A minibinder against an aminoglycoside acetyltransferase

Our starting design was a 74-residue minibinder that lay against a clostridial aminoglycoside N(6')-acetyltransferase type 1, pairing its strands with the target's.

The target: MKGEFESLLSGNDAAVFLYRKNGEAVGFAQCQLRHDYVEGTETNPVGYLEGIYVKPGERRKGIARSLLLACEGWARDRGCTEFASDCELTNMESQEFHRSVGFREANRIVAYVRKL

The starting binder: RRRRFRFFISRRLLRLLRNAPDAIVRRRRRRPRFGDDGGDDGLLLLTEFEIIQVAPSNEDFIELILDFLSTFNR

Predicted structure:
């Protein structure tokens, strides 16, 4: 547990970016290097978009794309040539966002679990 | 229908937020205000923006996370 937590910190494998406009934070992106299996990729590690959000009044102004570009630059600086992401199947707007900025759908996943 | 935002936060990100230590990295990029000083420097220099890297414990980041979550649940 503690070793995994410290590994994330020591690897510098995660970043949070804020977009601030006139001193106000109006959006963020969180990205990570992923070193294990990532659906649809052929390299390791890959950059990975873990979350992105822009306040409602600030949308469609290129802010989310600018945040994504920062995440991609961060990953590229660390040697990545692939950048990946995922979202909930019911989140149609996230799916549209991903397509609009150039992601290609790689797979859809249904996960199962049972209690023993 | 309007362009409703429904971006995403992974469960991994949420877990990291709850356990992240404090670390702050700032990088500023500003538009120059230089070069439009015809009479005054007033209203024509309206927008400064920056993209900065911050620690996951940053309060602005957490506030934005909470704002997102309020729109996620119907």
């Amino acid at each position: 547990m503690k070793g995994e937590f410290e590994s994330l910190l020591s690897g510098n494998d995660a970043a949070v970016f804020l977009y601030r406009k006139n001193g106000e934070a109006v959006g963020f992106a969180q990205c990570q290097l992923r070193h294990d299996y990532v659906e649809g990729t052929e390299t390791n590690p890959v950059g990975y978009l873990e979350g992105i959000y822009v306040k409602p009044g600030e949308r469609r102004k290129g802010i989310a794309r600018s945040l994504l570009l920062a995440c991609e630059g961060w990953a590229r600086d660390r040697g990545c040539t692939e950048f990946a992401s995922d979202c909930e199947l019911t989140n149609m707007e996230s799916q549209e966002f991903h397509r609009s900025v150039g992601f290609r759908e790689a797979n859809r996943i249904v996960a199962y679990v049972r209690k023993l | 229908r309007r362009r409703r935002f429904r971006f995403f936060i992974s469960r991994r990100l949420l877990r990291l937020l709850r356990n992240a230590p404090d670390a702050i990295v700032r990088r500023r990029r500003r538009r120059p205000r230089f070069g439009d000083d015809g009479g005054d420097d007033g209203l024509l220099l309206l927008t400064e923006f920056e993209i900065i890297q911050v620690a996951p414990s940053n309060e602005d980041f957490i506030e934005l996370i909470l704002d997102f979550l309020s729109t996620f649940n119907r």

Every structure and outcome here was computed, with the interface assessed on predicted models rather than measured.

The binder's first strand ran beside target Ile52, its second followed target Val16 to Asn22, and its fourth helix covered target Phe28 and Tyr53. Each round made swaps in the baseline, the best binder so far.

1. Arginine 6 to asparagine and valine 54 to asparagine left the binder less likely to bind, by the model, with no reliable pose. Arg6 had touched target Glu93, while Val54 had packed against target Val16 and Leu18. Polar asparagine may have suited that greasy patch poorly.

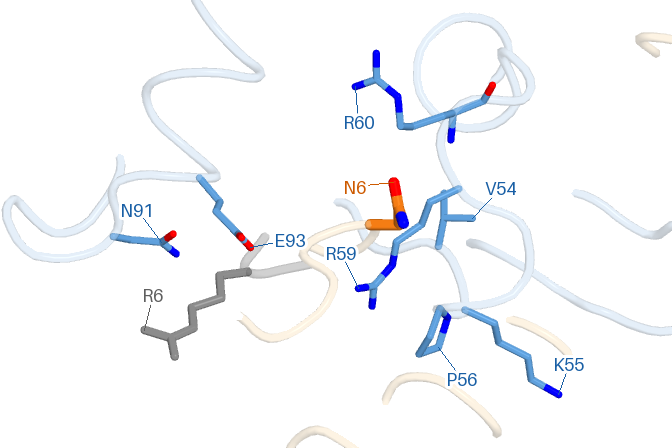
Arginine 6 to asparagine, overlaid on the earlier pose near target Arg59 and Glu93, with the old side chain gray, the new orange and target residues blue. Throughout, dashed lines are the polar contacts of just the one model drawn; the description keeps to bonds found in a majority of the models.

2. Phenylalanine 7 to isoleucine, threonine 47 to serine and glutamate 48 to tyrosine came out level in the prediction. Position 7 traded target Tyr53 for Phe97, and Ser47 only grazed target Lys21. Tyr48 kept the backbone bonding to target Asn22, which needed no particular side chain.

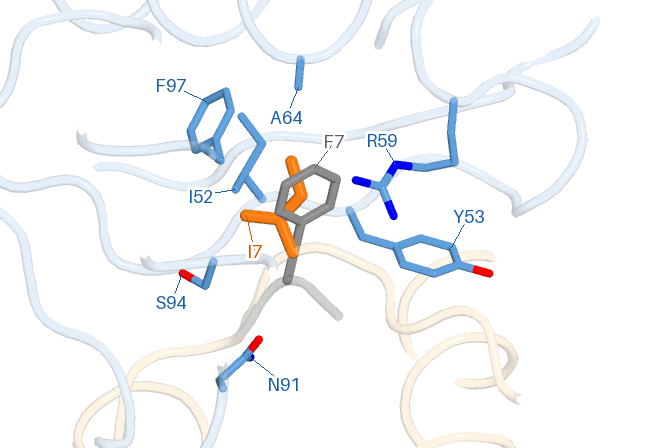
Phenylalanine 7 to isoleucine, near target Ile52, Tyr53 and Phe97.

3. Phenylalanine 7 to methionine with isoleucine 51 to valine left predicted binding about the same. Met7 held target Tyr53 but lost Ile52. The shorter Val51 no longer reached target Ser66 and Leu67, yet kept Phe17 and Tyr19, perhaps the more important partners.

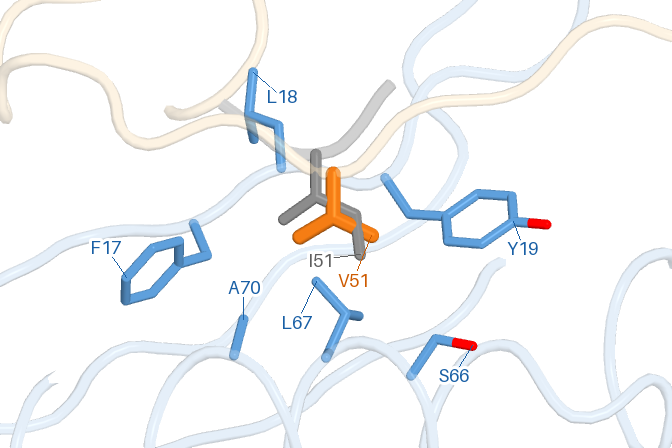
Isoleucine 51 to valine, among target Phe17, Tyr19, Ser66 and Leu67.

4. Phenylalanine 5 to valine and asparagine 19 to serine made no real difference to the prediction. Val5 stayed on target Tyr53 but gave up Arg59, suggesting the ring was dispensable. Position 19 had no lasting contact either way.

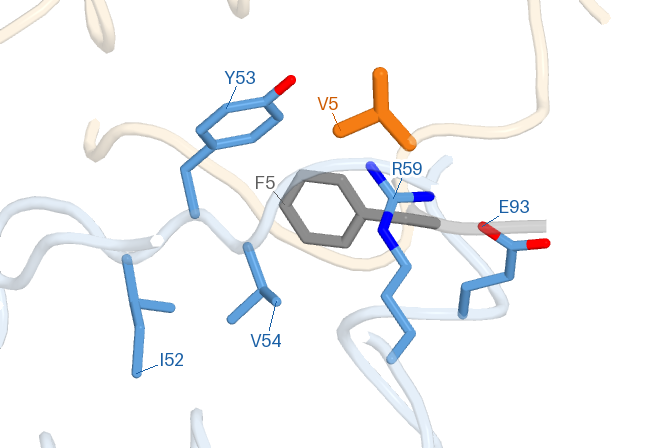
Phenylalanine 5 to valine, beside target Tyr53 and Arg59.

5. With isoleucine 51 to aspartate and valine 54 to proline, the binder fell far behind in the prediction and could not be placed reliably. Aspartate probably brought charge into the largely hydrophobic site around target Phe17 and Leu67. Proline lacks the amide hydrogen that strand pairing with target Val16 could use. Either might have been responsible.

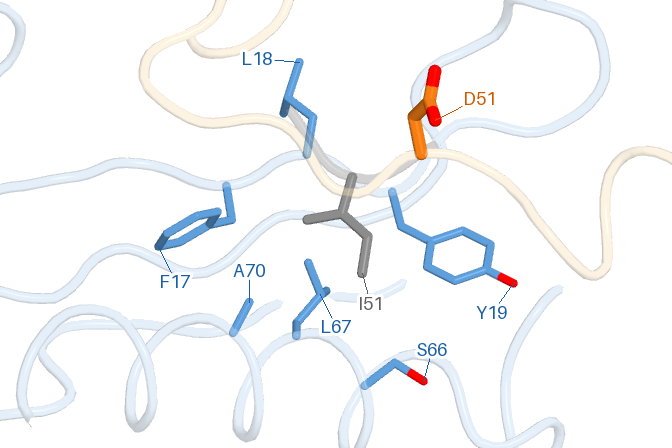
Isoleucine 51 to aspartate, with target Phe17, Tyr19 and Leu67.

6. Phenylalanine 49 to glutamate plus glutamine 53 to arginine was predicted to bind more tightly, and became the baseline. Glu49 still packed on target Tyr19, adding a hydrogen bond to it and contact with Lys21. Arg53 kept target Ala15 and Phe17 and bonded to the backbone of Ala14. These gains apparently outweighed the like charge of nearby target Arg78 and binder Asp60's lost salt bridge to target Arg20.

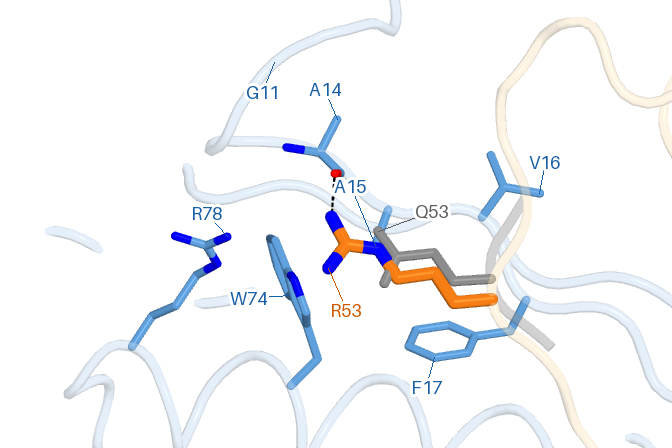
Glutamine 53 to arginine, near target Ala14, Phe17 and Arg78.

7. Proline 56 to alanine and aspartate 60 to serine made binding far less likely, by the model, and left the pose uncertain. Pro56 had rested on target Leu9 and Ser10, and Asp60 on Ala25. Smaller side chains may have loosened those contacts or the binder's local shape.

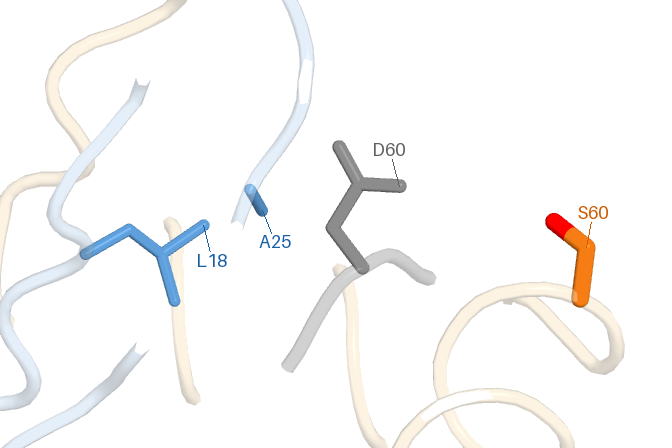
Aspartate 60 to serine, overlaid on the earlier pose beside target Leu18 and Ala25.

8. Alanine 20 to glutamine, together with aspartate 60 to serine, came out behind in the prediction, without a dependable pose. Ala20 had sat against target Phe5, where glutamine may have been too bulky, though the serine was equally suspect.

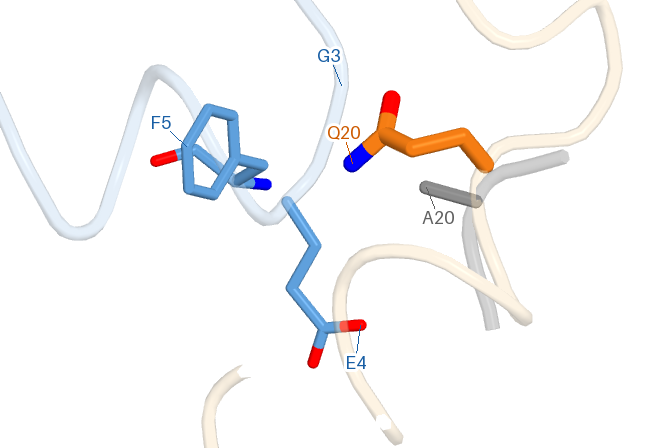
Alanine 20 to glutamine, beside target Glu4 and Phe5.

9. Arginine 6 to leucine and leucine 16 to isoleucine left the prediction essentially unmoved. Leu6 gave up a salt bridge with target Glu93 and merely brushed Arg59. Ile16 kept target Leu8 and added Glu4 and Phe5, possibly compensating.

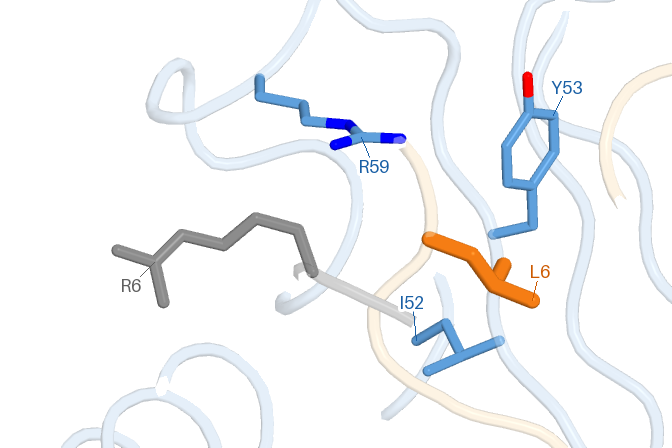
Arginine 6 to leucine near target Tyr53 and Arg59, with the old binder overlaid on the new pose.

10. For arginine 3 to glutamate and phenylalanine 5 to glycine, the model saw little change. Arg3 had only skimmed target Pro56, and in this baseline Phe5 only skimmed target Arg59, Asn91 and Glu93, so there was probably little to lose.

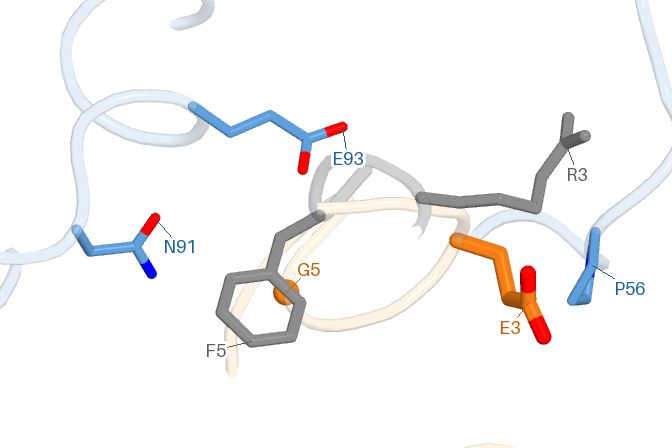
Phenylalanine 5 to glycine and arginine 3 to glutamate, with target Pro56, Asn91 and Glu93.

11. Isoleucine 52 to leucine, arginine 53 to phenylalanine and aspartate 67 to tyrosine were together predicted to bind more weakly. Leu52 preserved its contacts with target Leu18 and Arg20. Phe53 and Tyr67 still packed but lost their hydrogen bonds to target Ala14 and Tyr53 respectively, a plausible cost.

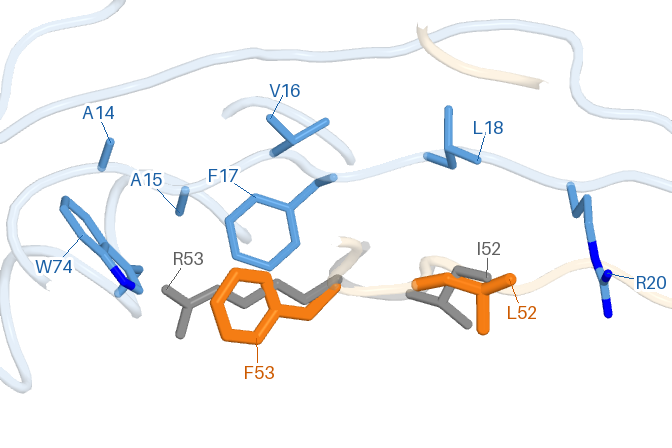
Arginine 53 to phenylalanine and isoleucine 52 to leucine, along target Ala14 to Leu18 and Arg20.

12. Phenylalanine 5 to glycine with arginine 6 to leucine drew level with the baseline in the prediction. Gly5 gained backbone bonding to target Ser94, while Leu6 kept target Arg59 but lost the Glu93 salt bridge, which again seemed expendable.

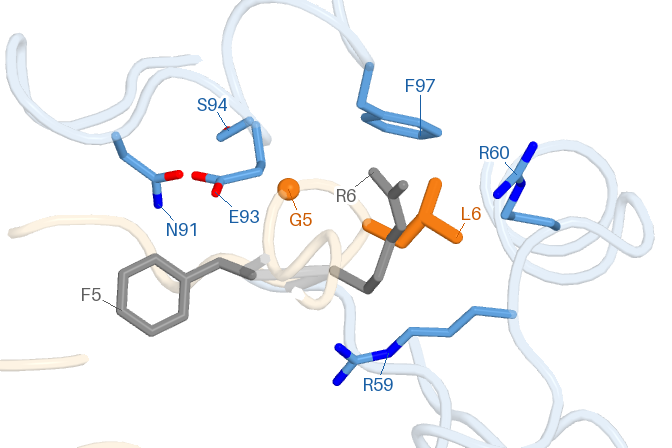
Arginine 6 to leucine and phenylalanine 5 to glycine, near target Arg59, Glu93 and Ser94.

13. Phenylalanine 5 to glycine, phenylalanine 8 to valine and leucine 16 to isoleucine came out ahead in the prediction and were carried forward. Val8 kept target Leu49 and Ile52, exchanging Ser94 and His98 for Phe97. Gly5 made only light contact, and Ile16 shifted from target Leu8 to Glu4 and Phe5. Binder Arg11 and Leu14 now reached target Glu88. A smaller residue at 8 may have let the binder settle closer, but it was never tested alone.

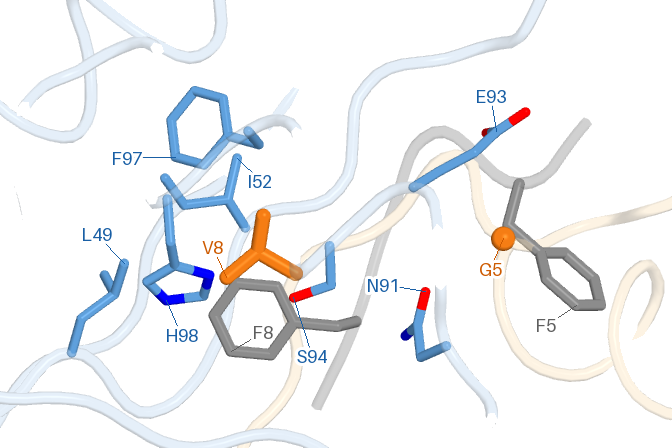
Phenylalanine 8 to valine and phenylalanine 5 to glycine, among target Leu49, Ile52 and Phe97.

14. Arginine 6 to leucine and phenylalanine 68 to valine made binding more likely, by the model, giving a new baseline. Leu6 removed a positive charge beside target Arg59 and paired its backbone with target Val54. Val68 added target Phe28 to its contact with Tyr53. Since Leu6 had appeared in level rounds, the gain may have depended on Val68 or the changed surroundings.

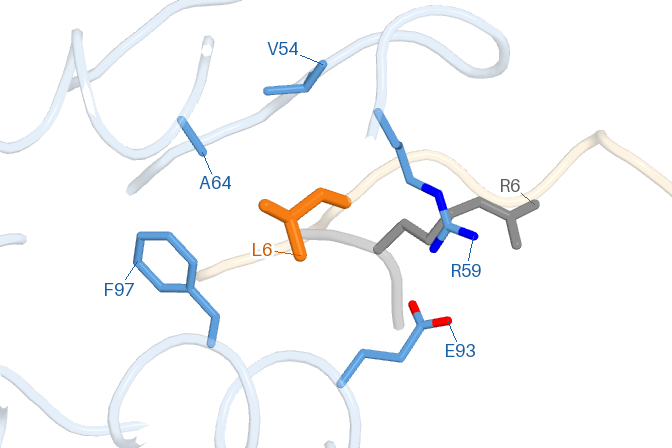
Arginine 6 to leucine, near target Val54, Arg59 and Glu93.

15. Isoleucine 24 to tyrosine with phenylalanine 61 to leucine weakened predicted binding. Tyr24 remained on target Phe5. Leu61 kept target Val16, Leu18 and Phe28 but lost Leu9, suggesting that the larger ring filled this hydrophobic site better.

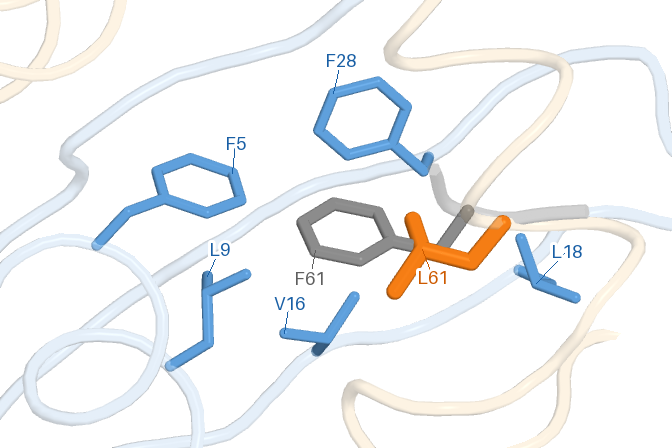
Phenylalanine 61 to leucine, among target Leu9, Val16, Leu18 and Phe28.

16. Leucine 46 to serine, isoleucine 52 to aspartate and phenylalanine 72 to histidine left the predicted standing unchanged. Asp52 kept its backbone pairing with target Leu18 and replaced packing on Arg20 with a salt bridge, apparently a fair trade. Positions 46 and 72 had little or no target contact.

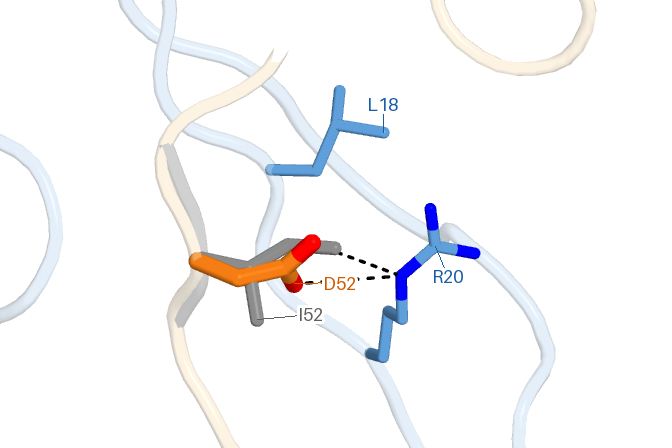
Isoleucine 52 to aspartate, beside target Leu18 and Arg20.

17. Isoleucine 9 to glycine and arginine 27 to alanine were predicted to tighten binding, and joined the baseline. Position 9 only brushed target Glu50 and Gly51 before and after, and position 27 had no stable partner. Binder Leu6 gained target Glu93 and binder Arg12 moved clear of target Arg34's like charge, but other contacts vanished, leaving the gain largely unexplained.

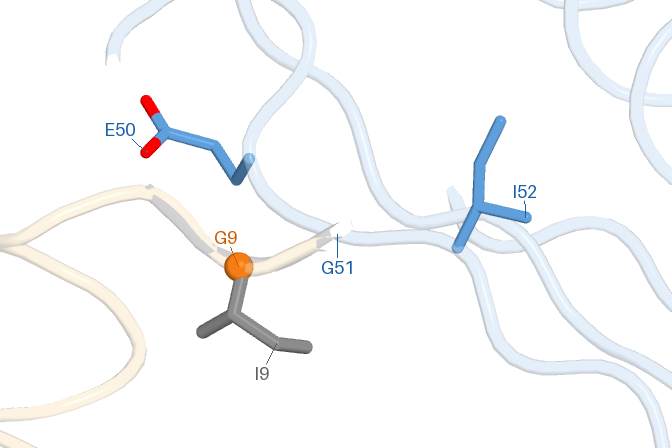
Isoleucine 9 to glycine, beside target Glu50, Gly51 and Ile52.

18. Aspartate 60 to serine and isoleucine 65 to alanine put the binder behind in the prediction. Their packing on target Ala25 and Phe28, respectively, faded to glancing contact, probably leaving that face underfilled.

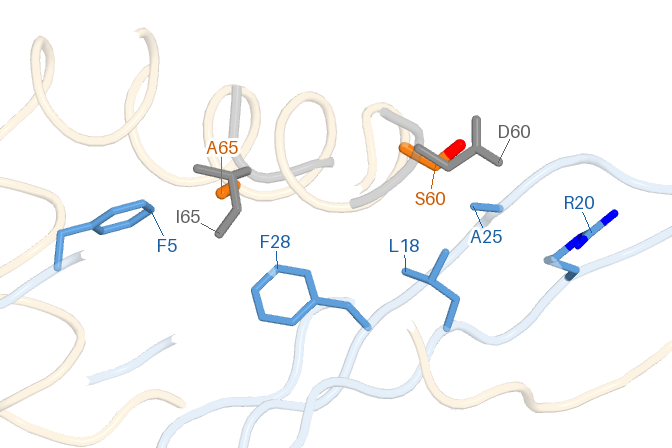
Aspartate 60 to serine and isoleucine 65 to alanine, facing target Ala25 and Phe28.

19. Glutamate 48 to aspartate and aspartate 67 to glutamate produced a predicted tie. Asp48 retained backbone pairing with target Asn22. The longer Glu67 hydrogen-bonded to target Tyr53 and reached Lys55, but binder Arg12 again approached target Arg34, perhaps offsetting this.

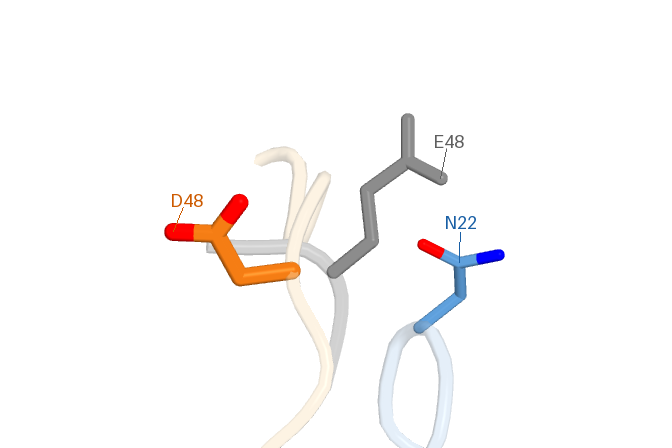
Glutamate 48 to aspartate, beside target Asn22.

The best design was that of round 17, carrying the swaps from rounds 6, 13, 14 and 17. It was predicted to bind far more tightly than the start, with a confidently modelled interface.

Its sequence: RRRRGLFVGSRRLLRILRNAPDAIVRARRRRPRFGDDGGDDGLLLLTEEEIIRVAPSNEDFIELILDVLSTFNR

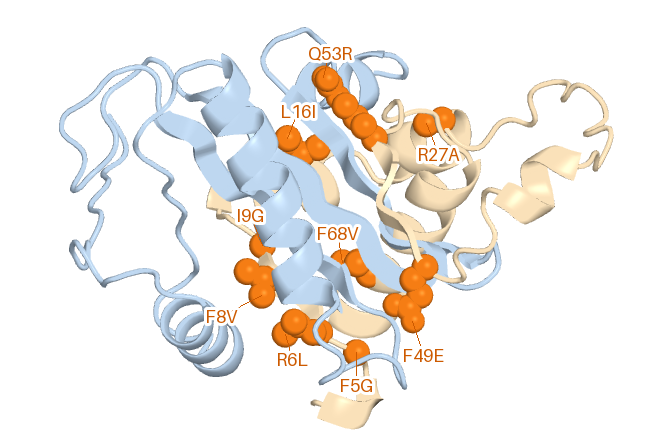
The final complex, with the target pale blue, the binder pale orange and side chains changed from the start as orange spheres.

So what did this target want? The predictions favored backbone pairing along both binder strands, with hydrophobic side chains at 51, against target Phe17 and Tyr19, and at 54, against target Val16 and Leu18. Between and beside them polar partners had a place: Glu49 for target Tyr19, Glu50 for Arg20 and Arg53 for Ala14. Position 52 accepted either packing or an acid against target Arg20.

On the first strand, the favored designs had leucine at 6, valine at 8 and glycine at 9. Around target Phe28 and Tyr53 they had a nonpolar helix face of Phe61, Leu64, Ile65 and a compact Val68. The predictions argued against charge at 51, asparagine or proline at 54, aromatics at 53 and 67 together, and trimming 56, 60, 61 or 65. Every round containing Ser60 fell behind, but because swaps always came in groups, each of these preferences remained an inference.